Client: My target is a universal stress protein, or possibly one domain of it: MYTILAPLDNDVDRATNQREFISELPSDPADVRIVLTHILEAAEREAPESMQRPDRVQTVKDVKADLEAEGYDVDVVEASTPPAEGILDLTNEVDSDLVVMGGRKRSPAGKALFGSVTQSVILDSEVPVVVAGDESRE

My starting binder is a nanobody, numbered sequentially along its chain: QVQLAESGGGLVQPGGSLRLSCSASGGDFTDYTMGWYRQAPGKQRELVASITSSSVGYTNYADSVKGRFTISRDNVEKRVYLEMNNLKPEDTAVYYCNANDSDDNYWGQGTQVTVSS

Co-folded model of the target and the binder:
């Protein structure tokens, strides 16, 4: 059983890129376990606890439904804050083999290509990290 | 380092309408969830409406404004709007534009909306 952790933010395009990467893996969905979590935005971290639960987040709900329709076993798990540390801790807690992050569509003109959460996960992860880009376009 | 500027506030009678506008400069506008928050005297600031980043954004509304208020964004002009219809005295507040993601949290200066009976 191969376990993939896919942290999702609120951006539909990034979440779609992550789902498409998983859907196009050359593996039987029955051999793969998907764990979804939510990357809290700054305003969400300041909101009441009920607004912070990942199973209430629209991108998480949509990706879960789509992957389950394709035959994947999908769990939704809350990560602790701050987000990068929470993702890294969750990687160990669920015994993840791979982390799939959403890519950032930014200009390469001297700007970082990743947000600070993704960059921290890339630097500190003990398992492989994929940054899923826009596969349909490239 | 996104800078936000609200406009369109004012005094309106109950049942009236206003359209708030927020212009954004600096940063990558399309990376942020945009939102409108409001703060009435003696109350905590509360979410009114938000619209997520992306080409197809999700909207979220406070229960007290559903069906009356509409948020939208224009990623080309880097503006976010709040159409407010059927205004009530309890909608009286300072309305703030917000832009945020996992790292950043930017606020405008606020625009006063007063609904007087």
């Amino acid at each position: 059983m191969y376990t993939i952790l896919a942290p999702l933010d609120n951006d539909v395009d990034r979440a779609t890129n992550q789902r498409e990467f998983i859907s196009e893996l050359p593996s039987d969905p029955a051999d793969v376990r998907i764990v979804l979590t939510h990357i809290l935005e700054a305003a969400e971290r300041e909101a009441p606890e009920s607004m912070q639960r990942p199973d209430r987040v629209q991108t998480v709900k949509d990706v879960k439904a789509d992957l389950e329709a394709e035959g994947y076993d999908v769990d939704v798990v809350e990560a602790s804050t701050p987000p990068a540390e929470g993702i890294l801790d969750l990687t160990n807690e669920v015994d993840s083999d791979l982390v799939v992050m959403g890519g950032r569509k930014r200009s390469p003109a001297g700007k970082a290509l990743f947000g600070s959460v993704t960059q921290s996960v890339i630097l500190d992860s003990e398992v492989p990290v994929v940054v899923a880009g826009d596969e349909s376009r490239e | 380092q996104v800078q936000l500027a609200e406009s369109g506030g004012g005094l309106v009678q109950p049942g009236g309408s206003l359209r708030l506008s927020c212009s954004a400069s600096g940063g990558d506008f399309t990376d942020y969830t945009m939102g409108w928050y409001r703060q009435a005297p003696g109350k905590q600031r509360e979410l009114v409406a938000s619209i997520t980043s992306s080409s197809v954004g999700y909207t979220n509304y406070a229960d007290s404004v559903k069906g009356r208020f509409t948020i939208s964004r224009d990623n080309v002009e880097k503006r976010v709007y709040l159409e407010m219809n059927n205004l009530k005295p309890e909608d009286t507040a300072v309305y703030y534009c917000n832009a945020n993601d996992s790292d950043d949290n930017y606020w405008g200066q606020g625009t006063q909306v007063t609904v007087s009976s």

Where does it sit?

Consultant: On the target's loops and helices around D9 to R14, I39 to E46, Q58 to D62, R104 to R106 and G115 to T118. All structures and outcomes here are computed, not measured, and real binding may differ.

Client: Would the binder mutations V56F and N100L likely compromise its hold?

Consultant: Yes, likely severely. In CDR3, N100 lies against the target's A43 and hydrogen bonds to its backbone, while V56 in CDR2 grazes the target's V12. Leucine cannot make that side-chain bond, but the variant has no reliable pose, and either mutation could be responsible.

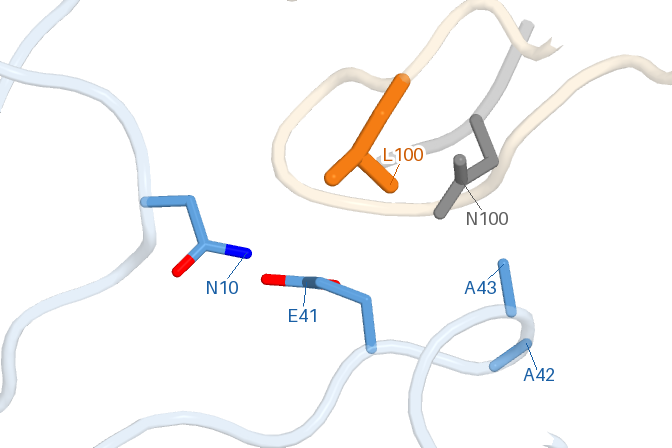
N100L near the target's N10, E41, A42 and A43, with the old side chain gray, the new orange and target residues blue. In every panel, a dashed line is a polar contact in that particular model; the text follows the consensus of the predictions, so the two can differ.

Client: Verdict on T52L with D104Y?

Consultant: Predicted to be strongly detrimental. The binder's T52 rests against the target's N10, and its D104 brushes the target's A42. Both replacements are bulkier and might crowd the interface, though their placement is uncertain.

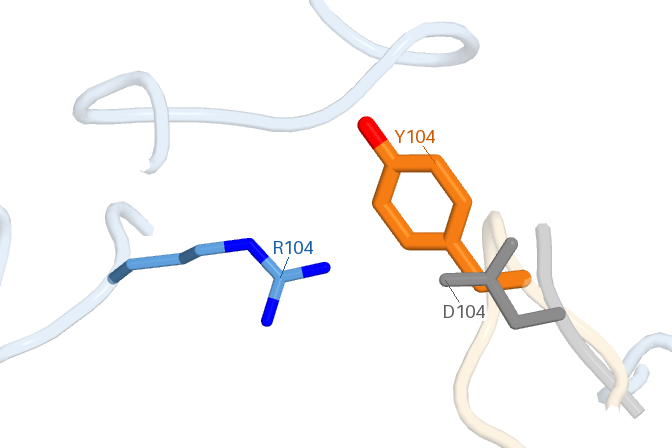
The binder's D104Y with the target's R104.

Client: Are V56A and Y58H together harmful or helpful to the complex?

Consultant: Very harmful, by prediction, with no dependable pose. Y58 in CDR2 covers the target's V12, Q58 and T59 and hydrogen bonds to D62. The shorter histidine may not manage both jobs, while alanine trims the binder's light contact with V12.

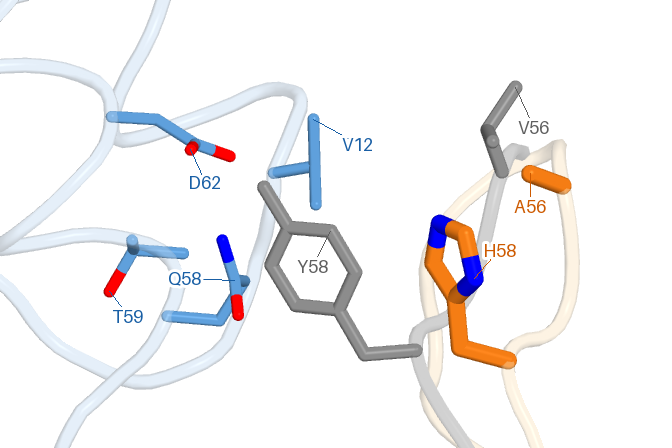
Y58H and V56A with the target's V12, Q58, T59 and D62.

Client: Can D28E with S53T be regarded as beneficial for engaging the target?

Consultant: No, it is predicted to be detrimental. D28 in CDR1 forms a salt bridge with the target's R106, and S53 hydrogen bonds to the target's D11. Charge and hydroxyl survive, so added length or branching may be the trouble, but the pose is too uncertain to tell.

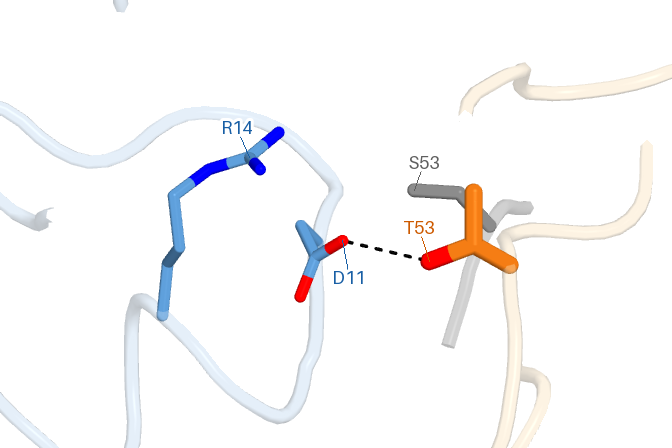
S53T with the target's D11 and R14.

Client: Relative to the running best, would Y58E with D103N be expected to raise or lower binding?

Consultant: Lower it sharply, most likely. Glutamate removes the binder's ring and could repel the target's D62. Asparagine takes the charge from D103, which hydrogen bonds to the side chain and backbone of the target's S116. No trustworthy pose emerges to test either explanation.

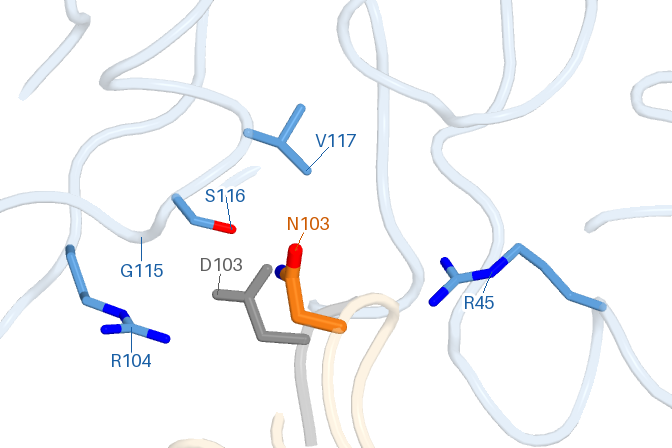
D103N laid onto the earlier design's pose, with the target's R45, R104, S116 and V117.

Client: Would T33V with N105F likely compromise the hold?

Consultant: Yes, a large loss is predicted, leaving the pose unresolved. Valine lacks the hydroxyl with which T33 bonds to the target's E41, and phenylalanine may be too large where N105 meets the target's A42.

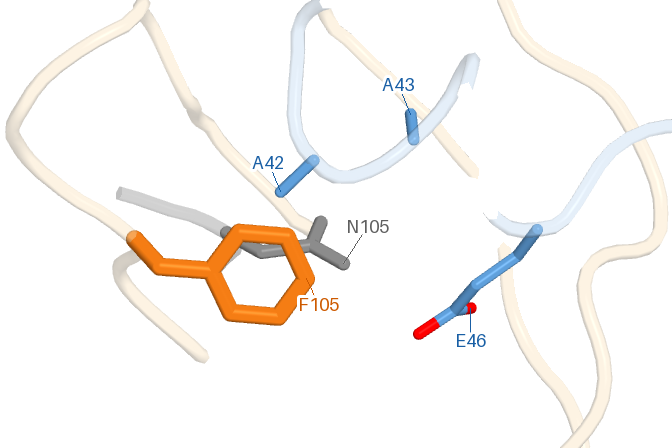
N105F with the target's A42, A43 and E46.

Client: Verdict on T30R with S102Q?

Consultant: Predicted neutral. T30 has no consistent contact, and arginine there brings positive charge near the target's R106. Q102 reaches the target's hydrophobic I39 and V117, but loses the backbone hydrogen bond S102 makes to R45. These effects may cancel, and the starting design remains the running best.

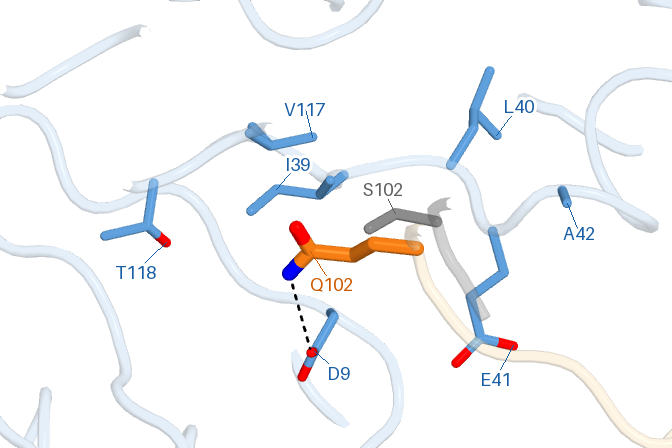
S102Q with the target's D9, I39, V117 and T118.

Client: Are N100S and S102V together harmful or helpful?

Consultant: Helpful, by prediction. The smaller S100 hydrogen bonds to the target's backbone at A42 as well as A43. V102 nestles against I39 and V117 while keeping the backbone bond to R45. The binder's N105 also gains contact with A43, though its D103 sits less snugly against S116. Either mutation could drive the gain, and both carry into the new running best.

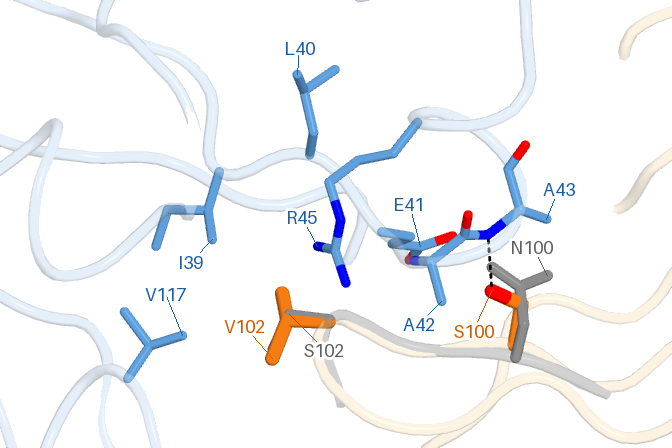
S102V and N100S with the target's I39, A42, A43, R45 and V117.

Client: Can S55N with S100Y be regarded as beneficial?

Consultant: No, it is expected to be highly detrimental, with no convincing pose. S55 bonds to the target's D13 through backbone and side chain. S100 sits close against the target's A42 and A43 backbone, where a tyrosine ring plausibly lacks room.

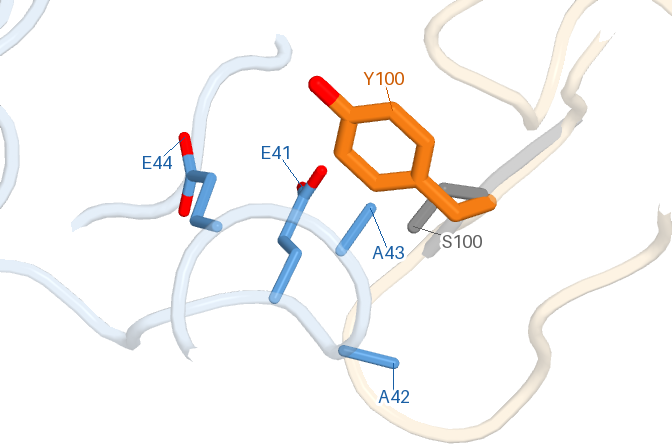
S100Y with the target's E41, A42, A43 and E44.

Client: Would Y58S with D103Y be expected to raise or lower binding?

Consultant: Lower it, most likely. S58 contacts the target's D11 and V12 and bonds to the V12 backbone, but gives up Q58, T59 and D62. Y103 only skims the surface, losing the bonds to S116. The binder's D28 gains a salt bridge to K111 and its T52 a bond to D11, while its V102 leaves I39. The new contacts apparently fail to repay the losses.

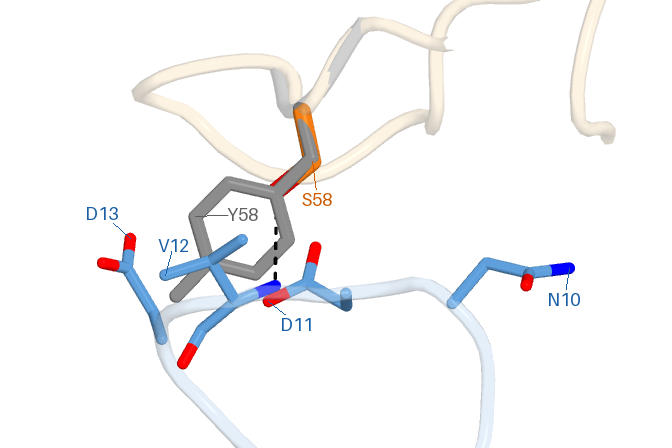
Y58S with the target's N10, D11, V12 and D13, the old binder laid onto the new pose.

Client: Would D28Y with D101N likely compromise the hold?

Consultant: Unlikely; the predicted hold stays about the same. In the running best, D28 only grazes the target's R106 to P108, so there is seemingly little to lose when tyrosine settles against P108. N101 keeps the backbone-to-backbone bond with the target's A42. Neither mutation is retained.

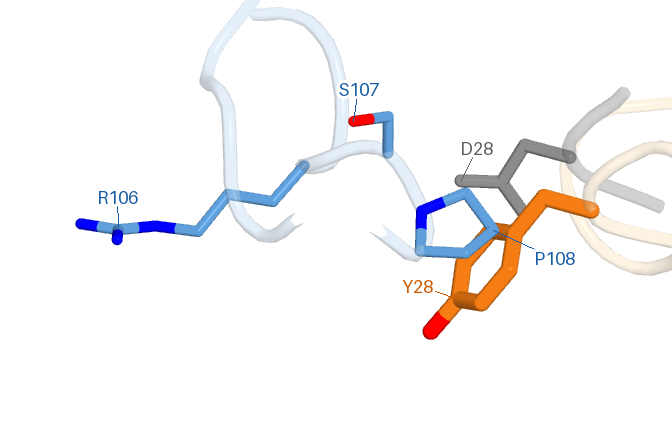
D28Y with the target's R106, S107 and P108.

Client: Verdict on S55Y with D101N?

Consultant: Neutral, as modelled, so neither is kept. Y55 loses the bonds to the target's D13 and finds no lasting replacement, while N101 again holds the A42 backbone. The D13 bonds thus look dispensable, and tolerance of tyrosine here points toward S100Y as the problem in the S55N variant.

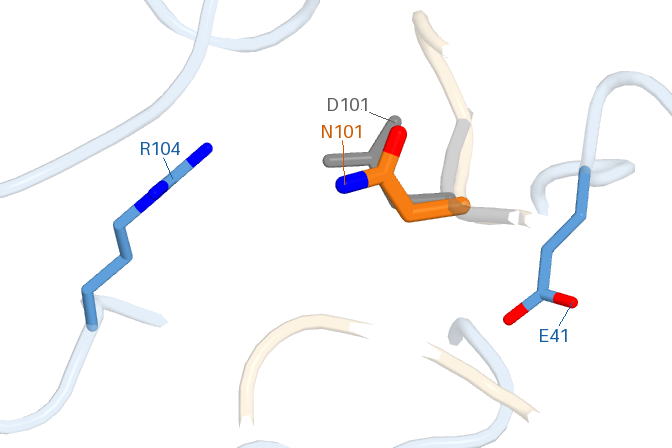
D101N with the target's E41 and R104.

Client: Are D101Y and N105F together harmful or helpful?

Consultant: Predicted to be very harmful, with no credible pose. N105 in the running best lies against the target's A42 and A43 and hydrogen bonds to E46, which phenylalanine cannot do. N105F appears in both this setback and the T33V one, making it suspect, but a ring at 101 could also disturb the backbone pairing with A42.

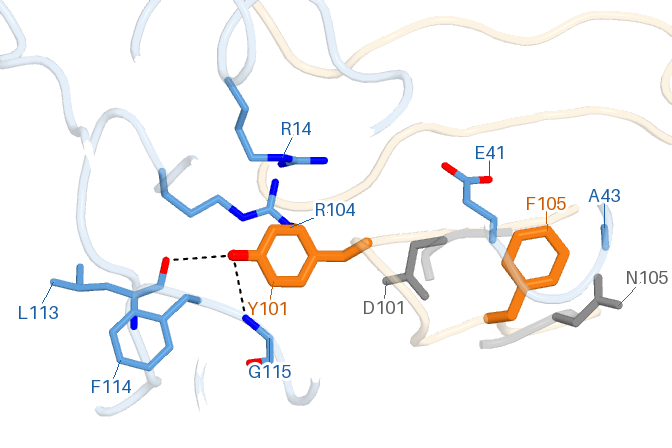
D101Y and N105F with the target's E41, A43, R104 and F114.

Client: Can S54G be regarded as beneficial?

Consultant: Yes, the predicted benefit is large. S54 leans on the target's V12, whereas G54 makes a backbone hydrogen bond to D11. Glycine allows backbone angles that serine disfavors, which may let CDR2 fit better. The binder's D31 loses a salt bridge to the target's R104, yet this lone mutation gives the new running best.

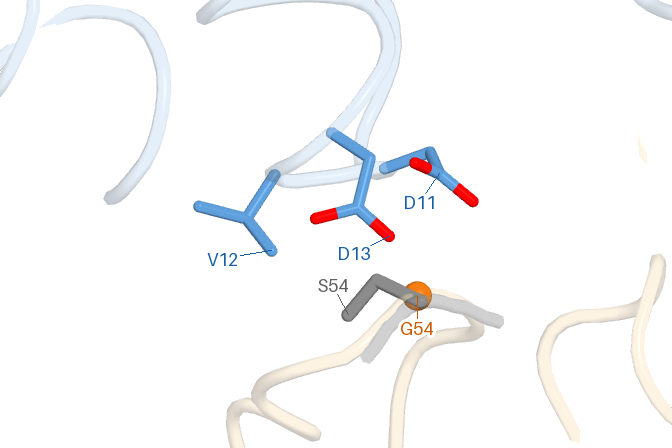
S54G with the target's D11, V12 and D13.

Client: Would T52V with N98D be expected to raise or lower binding?

Consultant: Lower it greatly, most likely. V52 meets the target's N10 just as threonine does, and the binder's residue 98 stays at the fringe of A43. The contacts don't explain this drop.

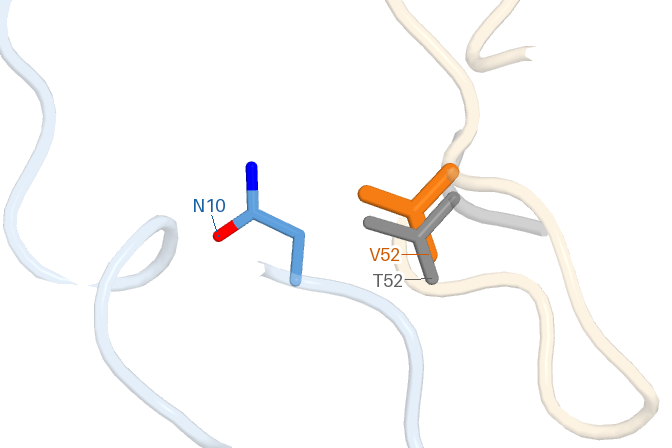
T52V with the target's N10.

Client: Would V56I with V102E likely compromise the hold?

Consultant: Unlikely; the hold would probably tighten, and both mutations carry forward. E102 trades contact with the target's I39 for G115, keeps V117 and the backbone bond to R45, and adds hydrogen bonds to the S116 and V117 backbone. Backbone NH groups suit a carboxylate, perhaps outweighing repulsion from the target's nearby D9. I56 touches V12 less than valine does, so E102 seems the likelier contributor, though it is not isolated.

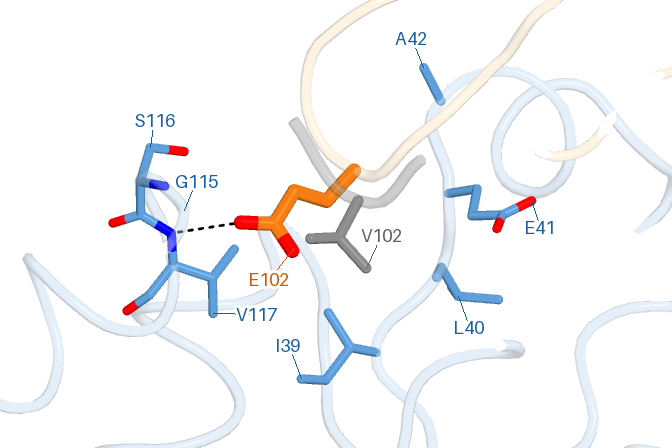
V102E with the target's I39, G115, S116 and V117.

Client: Which design is best overall?

Consultant: That variant, with S54G, V56I, N100S and S102E relative to the start. It is predicted to bind far better, with a confidently modelled interface: QVQLAESGGGLVQPGGSLRLSCSASGGDFTDYTMGWYRQAPGKQRELVASITSGSIGYTNYADSVKGRFTISRDNVEKRVYLEMNNLKPEDTAVYYCNASDEDDNYWGQGTQVTVSS

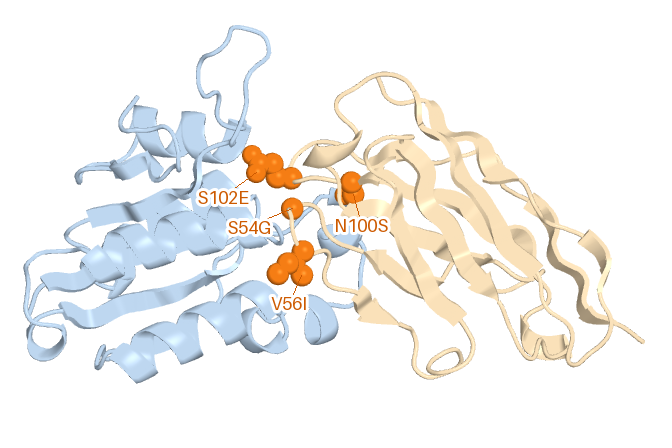
The final complex, target pale blue and binder pale orange, with side chains that differ from the start as orange spheres.

Client: What does this target want from a binder?

Consultant: The predictions favor a close fit, rich in backbone hydrogen bonds. In CDR2, that means glycine at 54 beside the target's D11, the only gain traced to a single mutation, along with T52, S53 and a tyrosine at 58 reaching from V12 to D62. In CDR3, they favor small, polar serine at 100 against A42 and A43, aspartate or asparagine at 101, glutamate at 102 for the S116 and V117 backbone, and retaining the polar D103 and N105. CDR1 offers T33 to the target's E41 and acidic side chains to its R104 and R106, although binder position 28, like 55, tolerates tyrosine.

They discourage bulky side chains at 100 and 105, replacing Y58, and nonpolar swaps at 52. Those warnings all come from paired mutations, so each remains an inference.